Q: How can an antibody cover a largely helical surface where charged side chains lie among greasy ones, without burying a charge unpaired? The site belongs to a Bacteroidota transcriptional regulator.

Target: MSIKEKYFKLFRENNGRLSETELGEKLGLDETETHRIIAQLLTEYKIEYKQNKACDYSLFKPPKPRRKNDKY

Starting Fv: VH: EVQLVQSGAEVKKPGSSVKVSCKASGGTISDFAISWVRQAPGQGLEWMGGYLPSIGRTNYAQKFQGRVTITADESTSTAYMELSSLRSEDTAVYYCAREAPTKILGELIPIPGLAYWGQGTLVTVSS VL: DIQMTQSPSSLSASVGDRVTITCRASQSVGFLLNWYQQKPGKAPKLLIYDYKFRPSGVPSRFSGSGSGTDFTLTISSLQPEDFATYYCQQSLSGIYTFGQGTKLEIK

Folding the sequences together gives this model.
Amino acid sequence: MSIKEKYFKLFRENNGRLSETELGEKLGLDETETHRIIAQLLTEYKIEYKQNKACDYSLFKPPKPRRKNDKY
Amino acid sequence: EVQLVQSGAEVKKPGSSVKVSCKASGGTISDFAISWVRQAPGQGLEWMGGYLPSIGRTNYAQKFQGRVTITADESTSTAYMELSSLRSEDTAVYYCAREAPTKILGELIPIPGLAYWGQGTLVTVSS
Amino acid sequence: DIQMTQSPSSLSASVGDRVTITCRASQSVGFLLNWYQQKPGKAPKLLIYDYKFRPSGVPSRFSGSGSGTDFTLTISSLQPEDFATYYCQQSLSGIYTFGQGTKLEIK
């Protein structure tokens, strides 16, 4: 498993309990290295910049399509 | 060190197409994002589109959607940008640009900034 | 597409001055903001990536700061070779965008 895949697995399991930097420390990443992994996950649409508890990022949620029955 | 070498200057008529090539001469082309950026005379930088290996697809700026096609040939380490339905406003220098790698725990991870730039290709559109 | 707005559009300064250039995004880009230097007739050169990090070979007088929507490039002691146009660029979305540029003239 790549370091990016390991980080994302921990990220999902963590669910905002630890900050993104603290989570990187659990994998032996410094702040710079963690930022690189976060950048990859952001550009891959796996996470988004939206605070979740102690973490500045949340799982990416695509925009909900408008249903034909929904009130506009 | 990666060098990006672009095809030569072109003069085109309105309504035609141009295809600019960008050959990488010190690394592979598919593992890192590659962008096409243009600059009209006296104007700023304008991102046209790029291939993003992280999501396995090409994205285009809204302004160019439908007119620009970005492709690559791994066997020759060459990327291409084709712009169709040319207008005089498309007169510009066209650059290819690419990410550089950094190493994290033995793995090569791209740095999002565009560290490597081609020399630019002047495309002139005139009647 | 995320719009990037730089301030000022141009400025003049003397060798040795401290210079700041700002960049504002129309929505948050987190820390995914890069800076480029471009001299006339040349391709742009990456100065700062991910808001504050310098690539190898970039002088330490260049620094970046900020987050979210507001970012700053600082040149701590202006040198004659720093005459150029500077661009910010966001790389958060899959559609990159550049600021309109800031032209720096040396008095």
């Amino acid at each position: 498993m790549s370091i990016k895949e390991k980080y994302f697995k921990l990220f999902r399991e963590n669910n905002g309990r630890l900050s993104e930097t603290e989570l990187g420390e659990k994998l032996g990443l410094d702040e710079t290295e963690t930022h690189r992994i976060i950048a990859q996950l952001l550009t891959e649409y796996k996470i988004e910049y939206k605070q979740n508890k102690a973490c500045d990022y949340s799982l990416f949620k695509p925009p909900k399509p408008r249903r034909k029955n929904d009130k506009y | 060190e990666v060098q990006l070498v672009q095809s030569g200057a072109e003069v085109k008529k309105p309504g035609s197409s141009v295809k600019v090539s960008c050959k990488a001469s010190g690394g592979t082309i598919s593992d890192f994002a590659i962008s096409w950026v243009r600059q009209a005379p006296g104007q700023g930088l304008e991102w046209m589109g790029g291939y993003l290996p992280s999501i396995g697809r090409t994205n285009y700026a809204q302004k160019f959607q439908g007119r620009v096609t970005i492709t690559a040939d791994e066997s020759t380490s060459t990327a291409y940008m084709e712009l169709s339905s040319l207008r005089s406003e498309d007169t510009a220098v066209y650059y290819c640009a690419r990410e550089a790698p950094t190493k994290i725990l033995g793995e090569l991870i791209p740095i999002p900034g565009l560290a490597y730039w081609g020399q630019g290709t002047l495309v002139t559109v005139s009647s | 597409d995320i719009q990037m707005t730089q301030s000022p559009s141009s400025l003049s300064a003397s060798v040795g001055d401290r210079v700041t250039i700002t960049c504002r995004a129309s929505q948050s880009v987190g820390f995914l903001l890069n800076w480029y230097q471009q001299k006339p007739g040349k391709a742009p050169k990456l100065l700062i990536y991910d808001y504050k990090f310098r690539p190898s070979g970039v002088p330490s007088r260049f620094s970046g700061s900020g987050s979210g929507t507001d970012f700053t490039l600082t040149i701590s002691s202006l040198q004659p070779e720093d005459f150029a146009t500077y661009y910010c660029q966001q790389s958060l979305s899959g559609i990159y965008t550049f600021g309109q540029g800031t032209k720096l003239e040396i008095k």

A: All structures and binding effects here are computed, not measured. Binder residues carry HC or LC, for heavy or light chain, and are numbered sequentially along each; unlabelled residues are the target's. Each variant builds on the reference, the best design so far.

Q: HC Pro110 grazes Arg36 and Gln40, and LC Gly30 grazes Tyr49. Do HC Pro110Glu and LC Gly30Arg leave binding unchanged?

A: No, predicted binding goes down. No reliable pose emerges, so neither edit can be singled out.

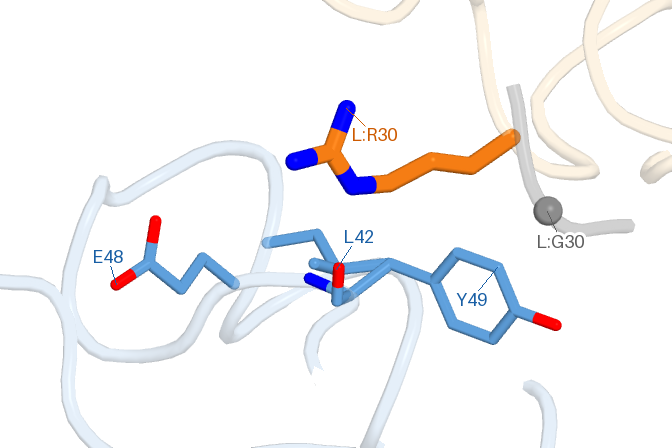
LC Gly30Arg near Leu42, Glu48 and Tyr49, with the old side chain gray, the new one orange and target residues blue. Only one of the repeated predictions is pictured each time, with dashes for its possible hydrogen bonds; the text counts only contacts that most of the models share.

Q: Besides HC Pro110, LC Tyr49 in the framework brushes Arg36, and LC Gly94 brushes Tyr45. True or false: HC Pro110Gln, LC Tyr49Gly and LC Gly94Tyr would boost affinity.

A: False; predicted affinity falls, and the pose is again uncertain. Exchanging proline and glycine may disturb loop shape even where contact is light.

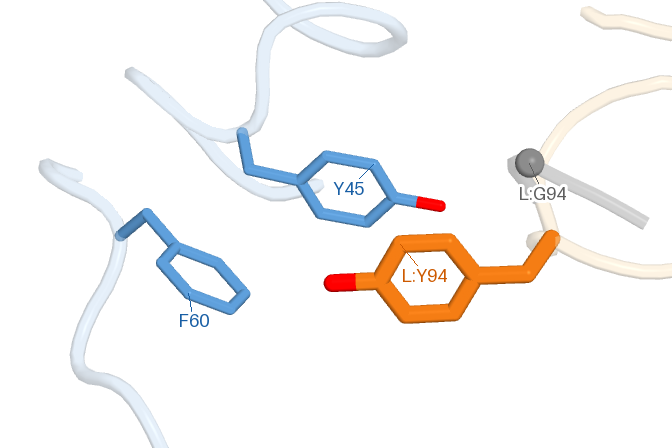
LC Gly94Tyr with Tyr45 and Phe60.

Q: HC Gly56 has no steady contact, HC Leu105 packs against Ile3 and Leu29, and HC Pro112 skims Arg36. Are HC Gly56Asp, Leu105Arg and Pro112Glu together a gain or a loss?

A: A predicted gain, and the new reference. HC Arg105 still meets Leu29, hydrogen-bonds to the Gly28 backbone and forms a salt bridge with Glu33. HC Glu112 rests on Ala39 and hydrogen-bonds to Thr43, while HC Asp56 makes no lasting contact. HC Leu52, Ser54 and Arg57 now engage Thr43, Glu44 and Tyr45 respectively, though LC Leu32 loses Leu42. The added polar pairings probably help, but the credit is shared.

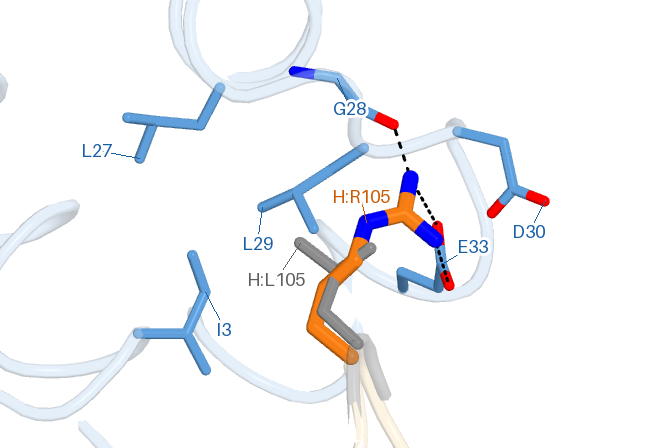
HC Leu105Arg with Ile3, Gly28, Leu29 and Glu33.

Q: HC Asn59 just reaches Tyr45, and LC Phe31 lies against His35, Ile38 and Ala39. How does the variant with HC Asn59Glu and LC Phe31Val stack up against the reference?

A: Far behind in predicted binding, with no dependable pose. Valine may be too small to replace the ring, though the added charge could also matter.

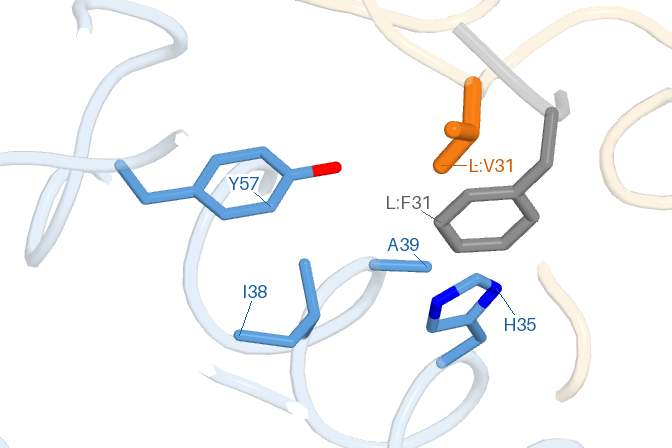
LC Phe31Val with His35, Ile38, Ala39 and Tyr57.

Q: HC Ile104 packs against Glu33 and Arg36, LC Phe31 covers its helical patch, and the LC Ser93 backbone hydrogen-bonds to Tyr45. Would you expect HC Ile104Phe, LC Phe31Arg and LC Ser93Leu to destabilise the complex?

A: Yes, likely by a large margin, and no pose is trustworthy. Arginine plausibly covers that patch poorly, but either other edit could contribute.

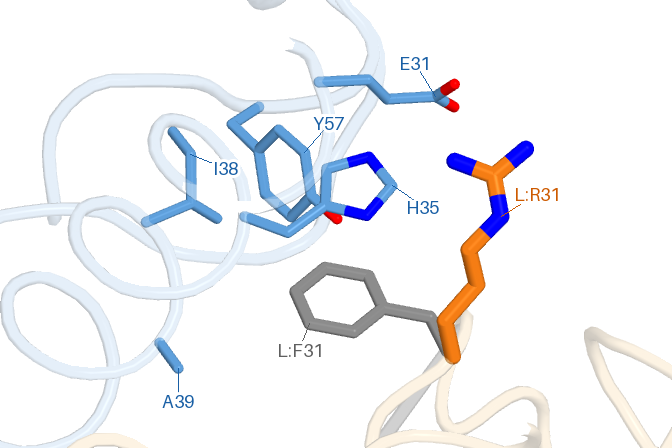
LC Phe31Arg laid onto the earlier design's pose, with His35, Ile38 and Ala39.

Q: LC Leu92 sits against Leu42, and LC Ser93 has its backbone bond to Tyr45. Do LC Leu92Asp and Ser93Thr leave binding unchanged?

A: No, it is predicted to drop. LC Thr93 keeps the bond, but LC Asp92 leaves Leu42 and only grazes Tyr45. Contacts appear with Arg36, His35 and Tyr57, while HC Leu52, Ser54 and Arg57 lose theirs. A carboxylate is probably a poor partner for leucine.

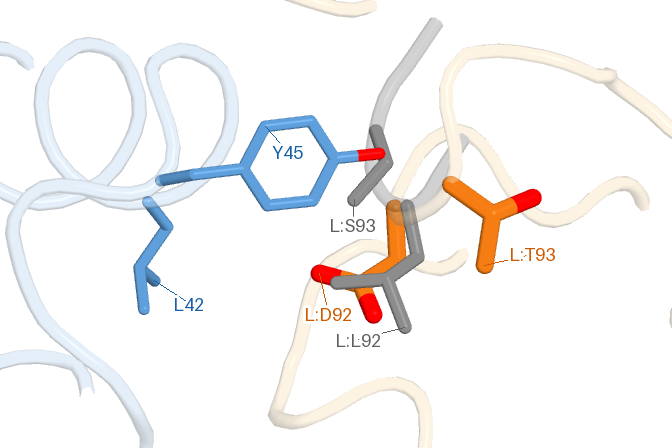
LC Ser93Thr and Leu92Asp with Leu42 and Tyr45, the old binder laid onto the new pose.

Q: HC Glu107 lies against Ser2 and Ile3, hydrogen-bonding to the Ile3 backbone, and LC Asp50 forms a salt bridge with Arg36. True or false: HC Glu107Val with LC Asp50Asn would boost affinity.

A: False; predicted affinity falls sharply, leaving no credible pose. Both edits remove a paired carboxylate, so either or both may be responsible.

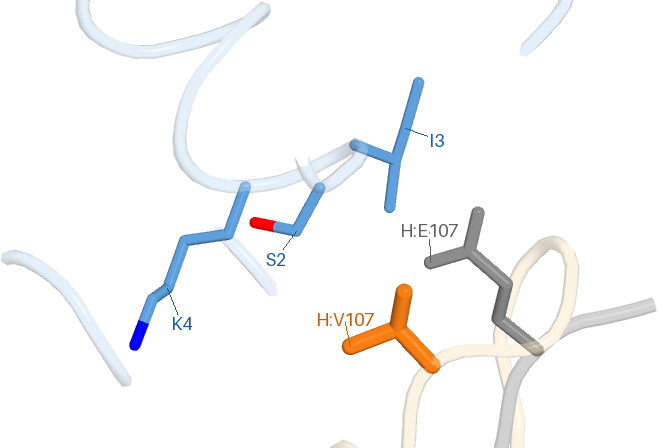
HC Glu107Val with Ser2, Ile3 and Lys4.

Q: In the reference, HC Pro110 packs against Gln40 and its backbone hydrogen-bonds to Arg36; LC Gly30 still grazes Tyr49. Is HC Pro110Tyr with LC Gly30Phe a gain or a loss?

A: A large predicted loss, without a settled pose. The aromatic rings may crowd the interface, or the loop may miss its proline.

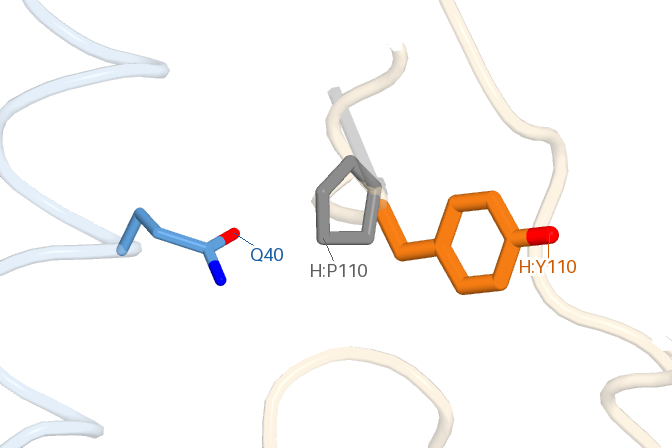
HC Pro110Tyr with Gln40.

Q: How does LC Gly30Ser alone, at that light contact with Tyr49, compare with the reference?

A: Roughly level in predicted binding, so it is not kept. The serine packs against Tyr49 and hydrogen-bonds to Tyr57. A small side chain seems to fit, but these contacts bring no clear benefit.

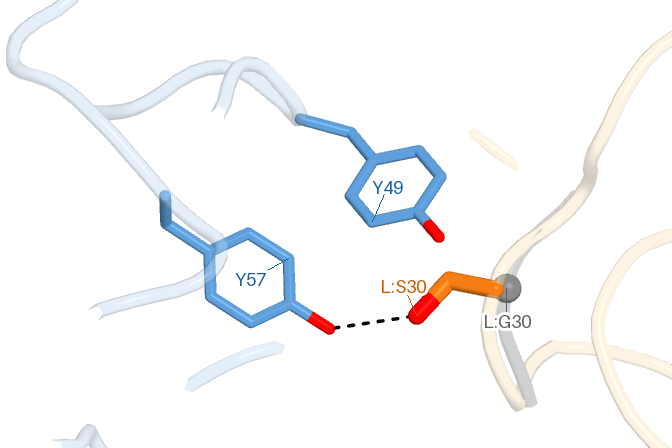
LC Gly30Ser with Tyr49 and Tyr57.

Q: HC Leu52 touches Thr43, HC Glu112 meets Ala39 and bonds to Thr43, and LC Phe53 rests on Thr32. Would HC Leu52Thr, HC Glu112Trp and LC Phe53Ser destabilise the complex?

A: Yes, that is the prediction. HC Trp112 spreads over Ala39, Gln40 and Thr43 and bonds to the Ala39 backbone, but the smaller replacements hardly reach their partners. Despite new contacts with Tyr45 and Tyr57, HC Ser54 loses Glu44 and HC Ile109 loses Gln40. The tryptophan's coverage apparently cannot offset the losses, which include the Thr43 hydrogen bond.

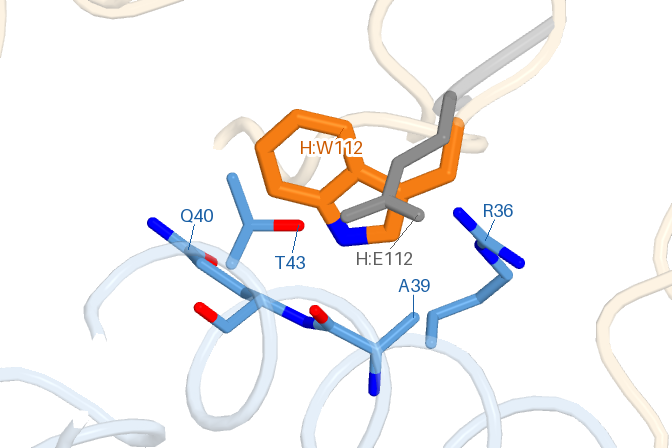
HC Glu112Trp with Arg36, Ala39, Gln40 and Thr43.

Q: HC Glu107 holds Ser2 and Ile3, LC Phe31 covers His35, Ile38 and Ala39, and LC Leu92 meets Leu42. Do HC Glu107Pro, LC Phe31Leu and LC Leu92Arg leave binding unchanged?

A: No, predicted binding falls steeply, and the pose is unresolved. Each edit alters an established contact, so this does not show whether leucine alone could replace the ring.

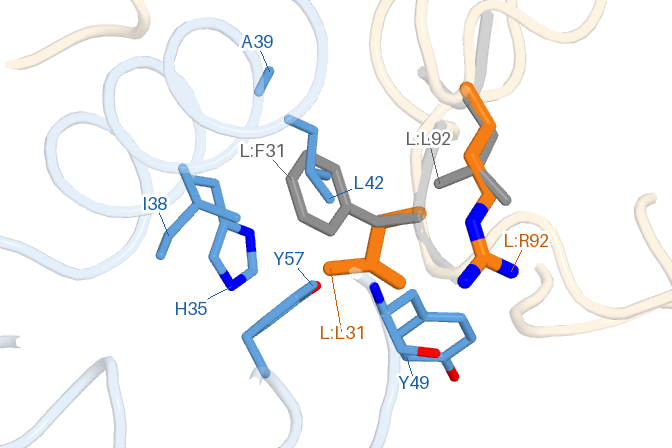
LC Phe31Leu and Leu92Arg laid onto the earlier design's pose, with His35, Ile38, Ala39 and Leu42.

Q: True or false: HC Pro110Ser alone, replacing the proline that engages Arg36 and Gln40, would boost affinity.

A: False; predicted affinity goes down. The serine only skims both residues, and the backbone hydrogen bond is gone. Proline probably holds the loop in shape, which fits the losses in every variant replacing it.

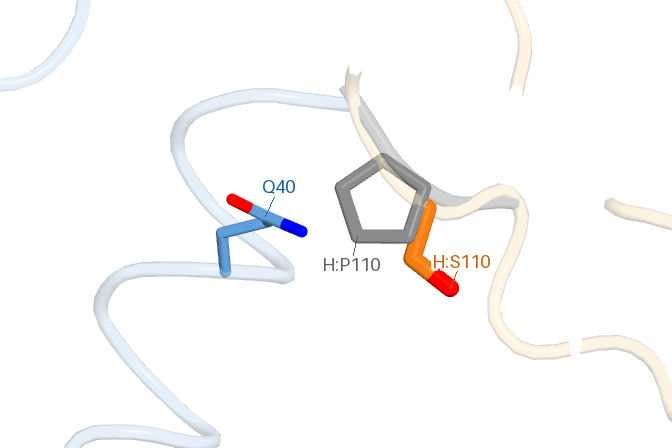
HC Pro110Ser with Gln40.

Q: HC Leu52 packs against Thr43, and HC Ile109 against Arg36 and Gln40. Are HC Leu52Ile and Ile109Leu a gain or a loss?

A: A predicted gain, and both enter the reference. HC Ile52 stays on Thr43, while HC Leu109 only brushes Lys4, Ile37 and Gln40. The contacts do not explain the improvement, and neither edit is isolated.

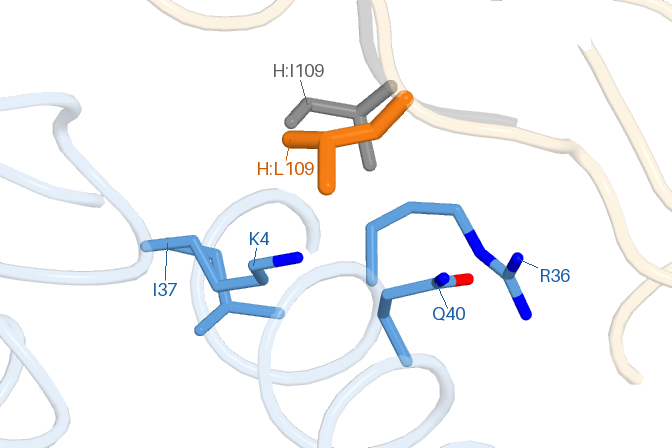
HC Ile109Leu with Lys4, Arg36, Ile37 and Gln40.

Q: LC Phe53 rests on Thr32. How does LC Phe53Leu stack up against the reference?

A: Ahead in predicted binding, so it is carried forward. The leucine scarcely reaches Thr32, but LC Lys52 gains a salt bridge with Glu31 and LC Ser28 packs against Tyr49. Removing the ring may let the light chain settle differently. Shrinkage need not always help, since serine here was part of a weaker variant.

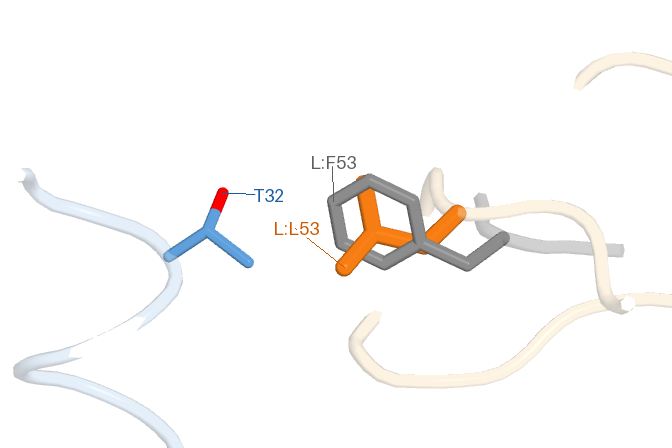
LC Phe53Leu with Thr32.

Q: HC Ile104 lies against Glu33 and Arg36. Would you expect HC Ile104Val to destabilise the complex?

A: No, stability likely stays about the same, and the reference stands. Valine keeps both contacts, and HC Leu109 now packs against Arg36. The extra methyl group seems dispensable.

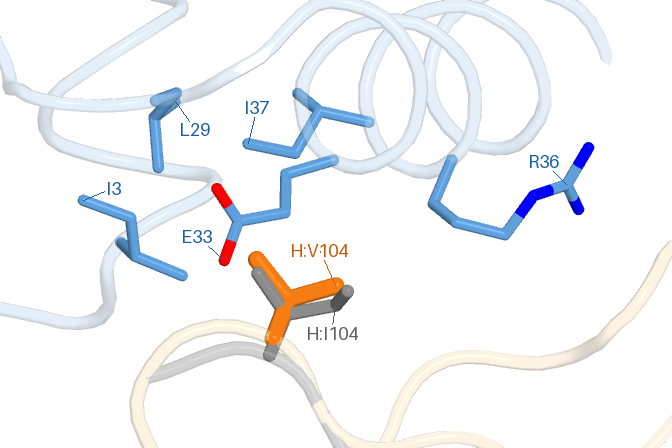
HC Ile104Val with Glu33, Arg36 and Ile37.

Q: Which design is best overall?

A: The one carrying HC Leu52Ile, Gly56Asp, Leu105Arg, Ile109Leu and Pro112Glu with LC Phe53Leu. Its modelled interface is confident, and its predicted binding is far better than the start's.

Final Fv: VH: EVQLVQSGAEVKKPGSSVKVSCKASGGTISDFAISWVRQAPGQGLEWMGGYIPSIDRTNYAQKFQGRVTITADESTSTAYMELSSLRSEDTAVYYCAREAPTKIRGELLPIEGLAYWGQGTLVTVSS VL: DIQMTQSPSSLSASVGDRVTITCRASQSVGFLLNWYQQKPGKAPKLLIYDYKLRPSGVPSRFSGSGSGTDFTLTISSLQPEDFATYYCQQSLSGIYTFGQGTKLEIK

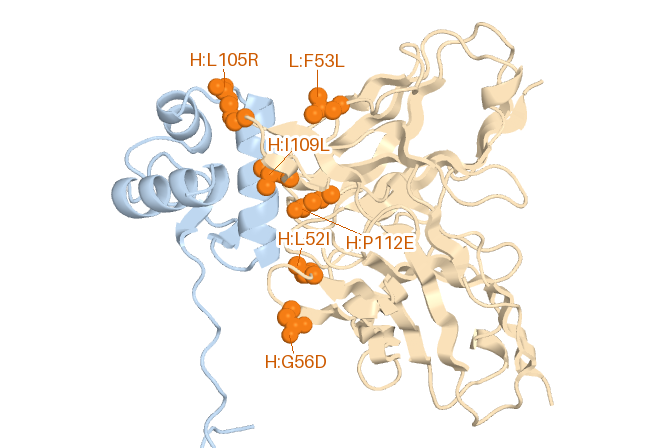
The whole final complex, target pale blue and binder pale orange, with side chains that differ from the start as orange spheres.

Q: What does this target want from a binder?

A: The predictions favor matched polar partners: LC Asp50 for Arg36, HC Arg105 for Glu33, LC Lys52 for Glu31, HC Glu107 for the Ile3 backbone and HC Glu112 for Thr43. Between them, they favor aromatic LC Phe31 over His35, Ile38 and Ala39, and aliphatic side chains at LC Leu92 against Leu42, HC Ile52 against Thr43 and HC Ile104 against Glu33 and Arg36. Neighbors of HC Ile52 add contacts with Glu44 and Tyr45.

They disfavor removing the paired carboxylates, putting charge on the greasy contacts, or adding bulk at LC Gly30, although that evidence comes from combined edits. Single edits most directly support leucine over phenylalanine at LC position 53 and keeping HC Pro110.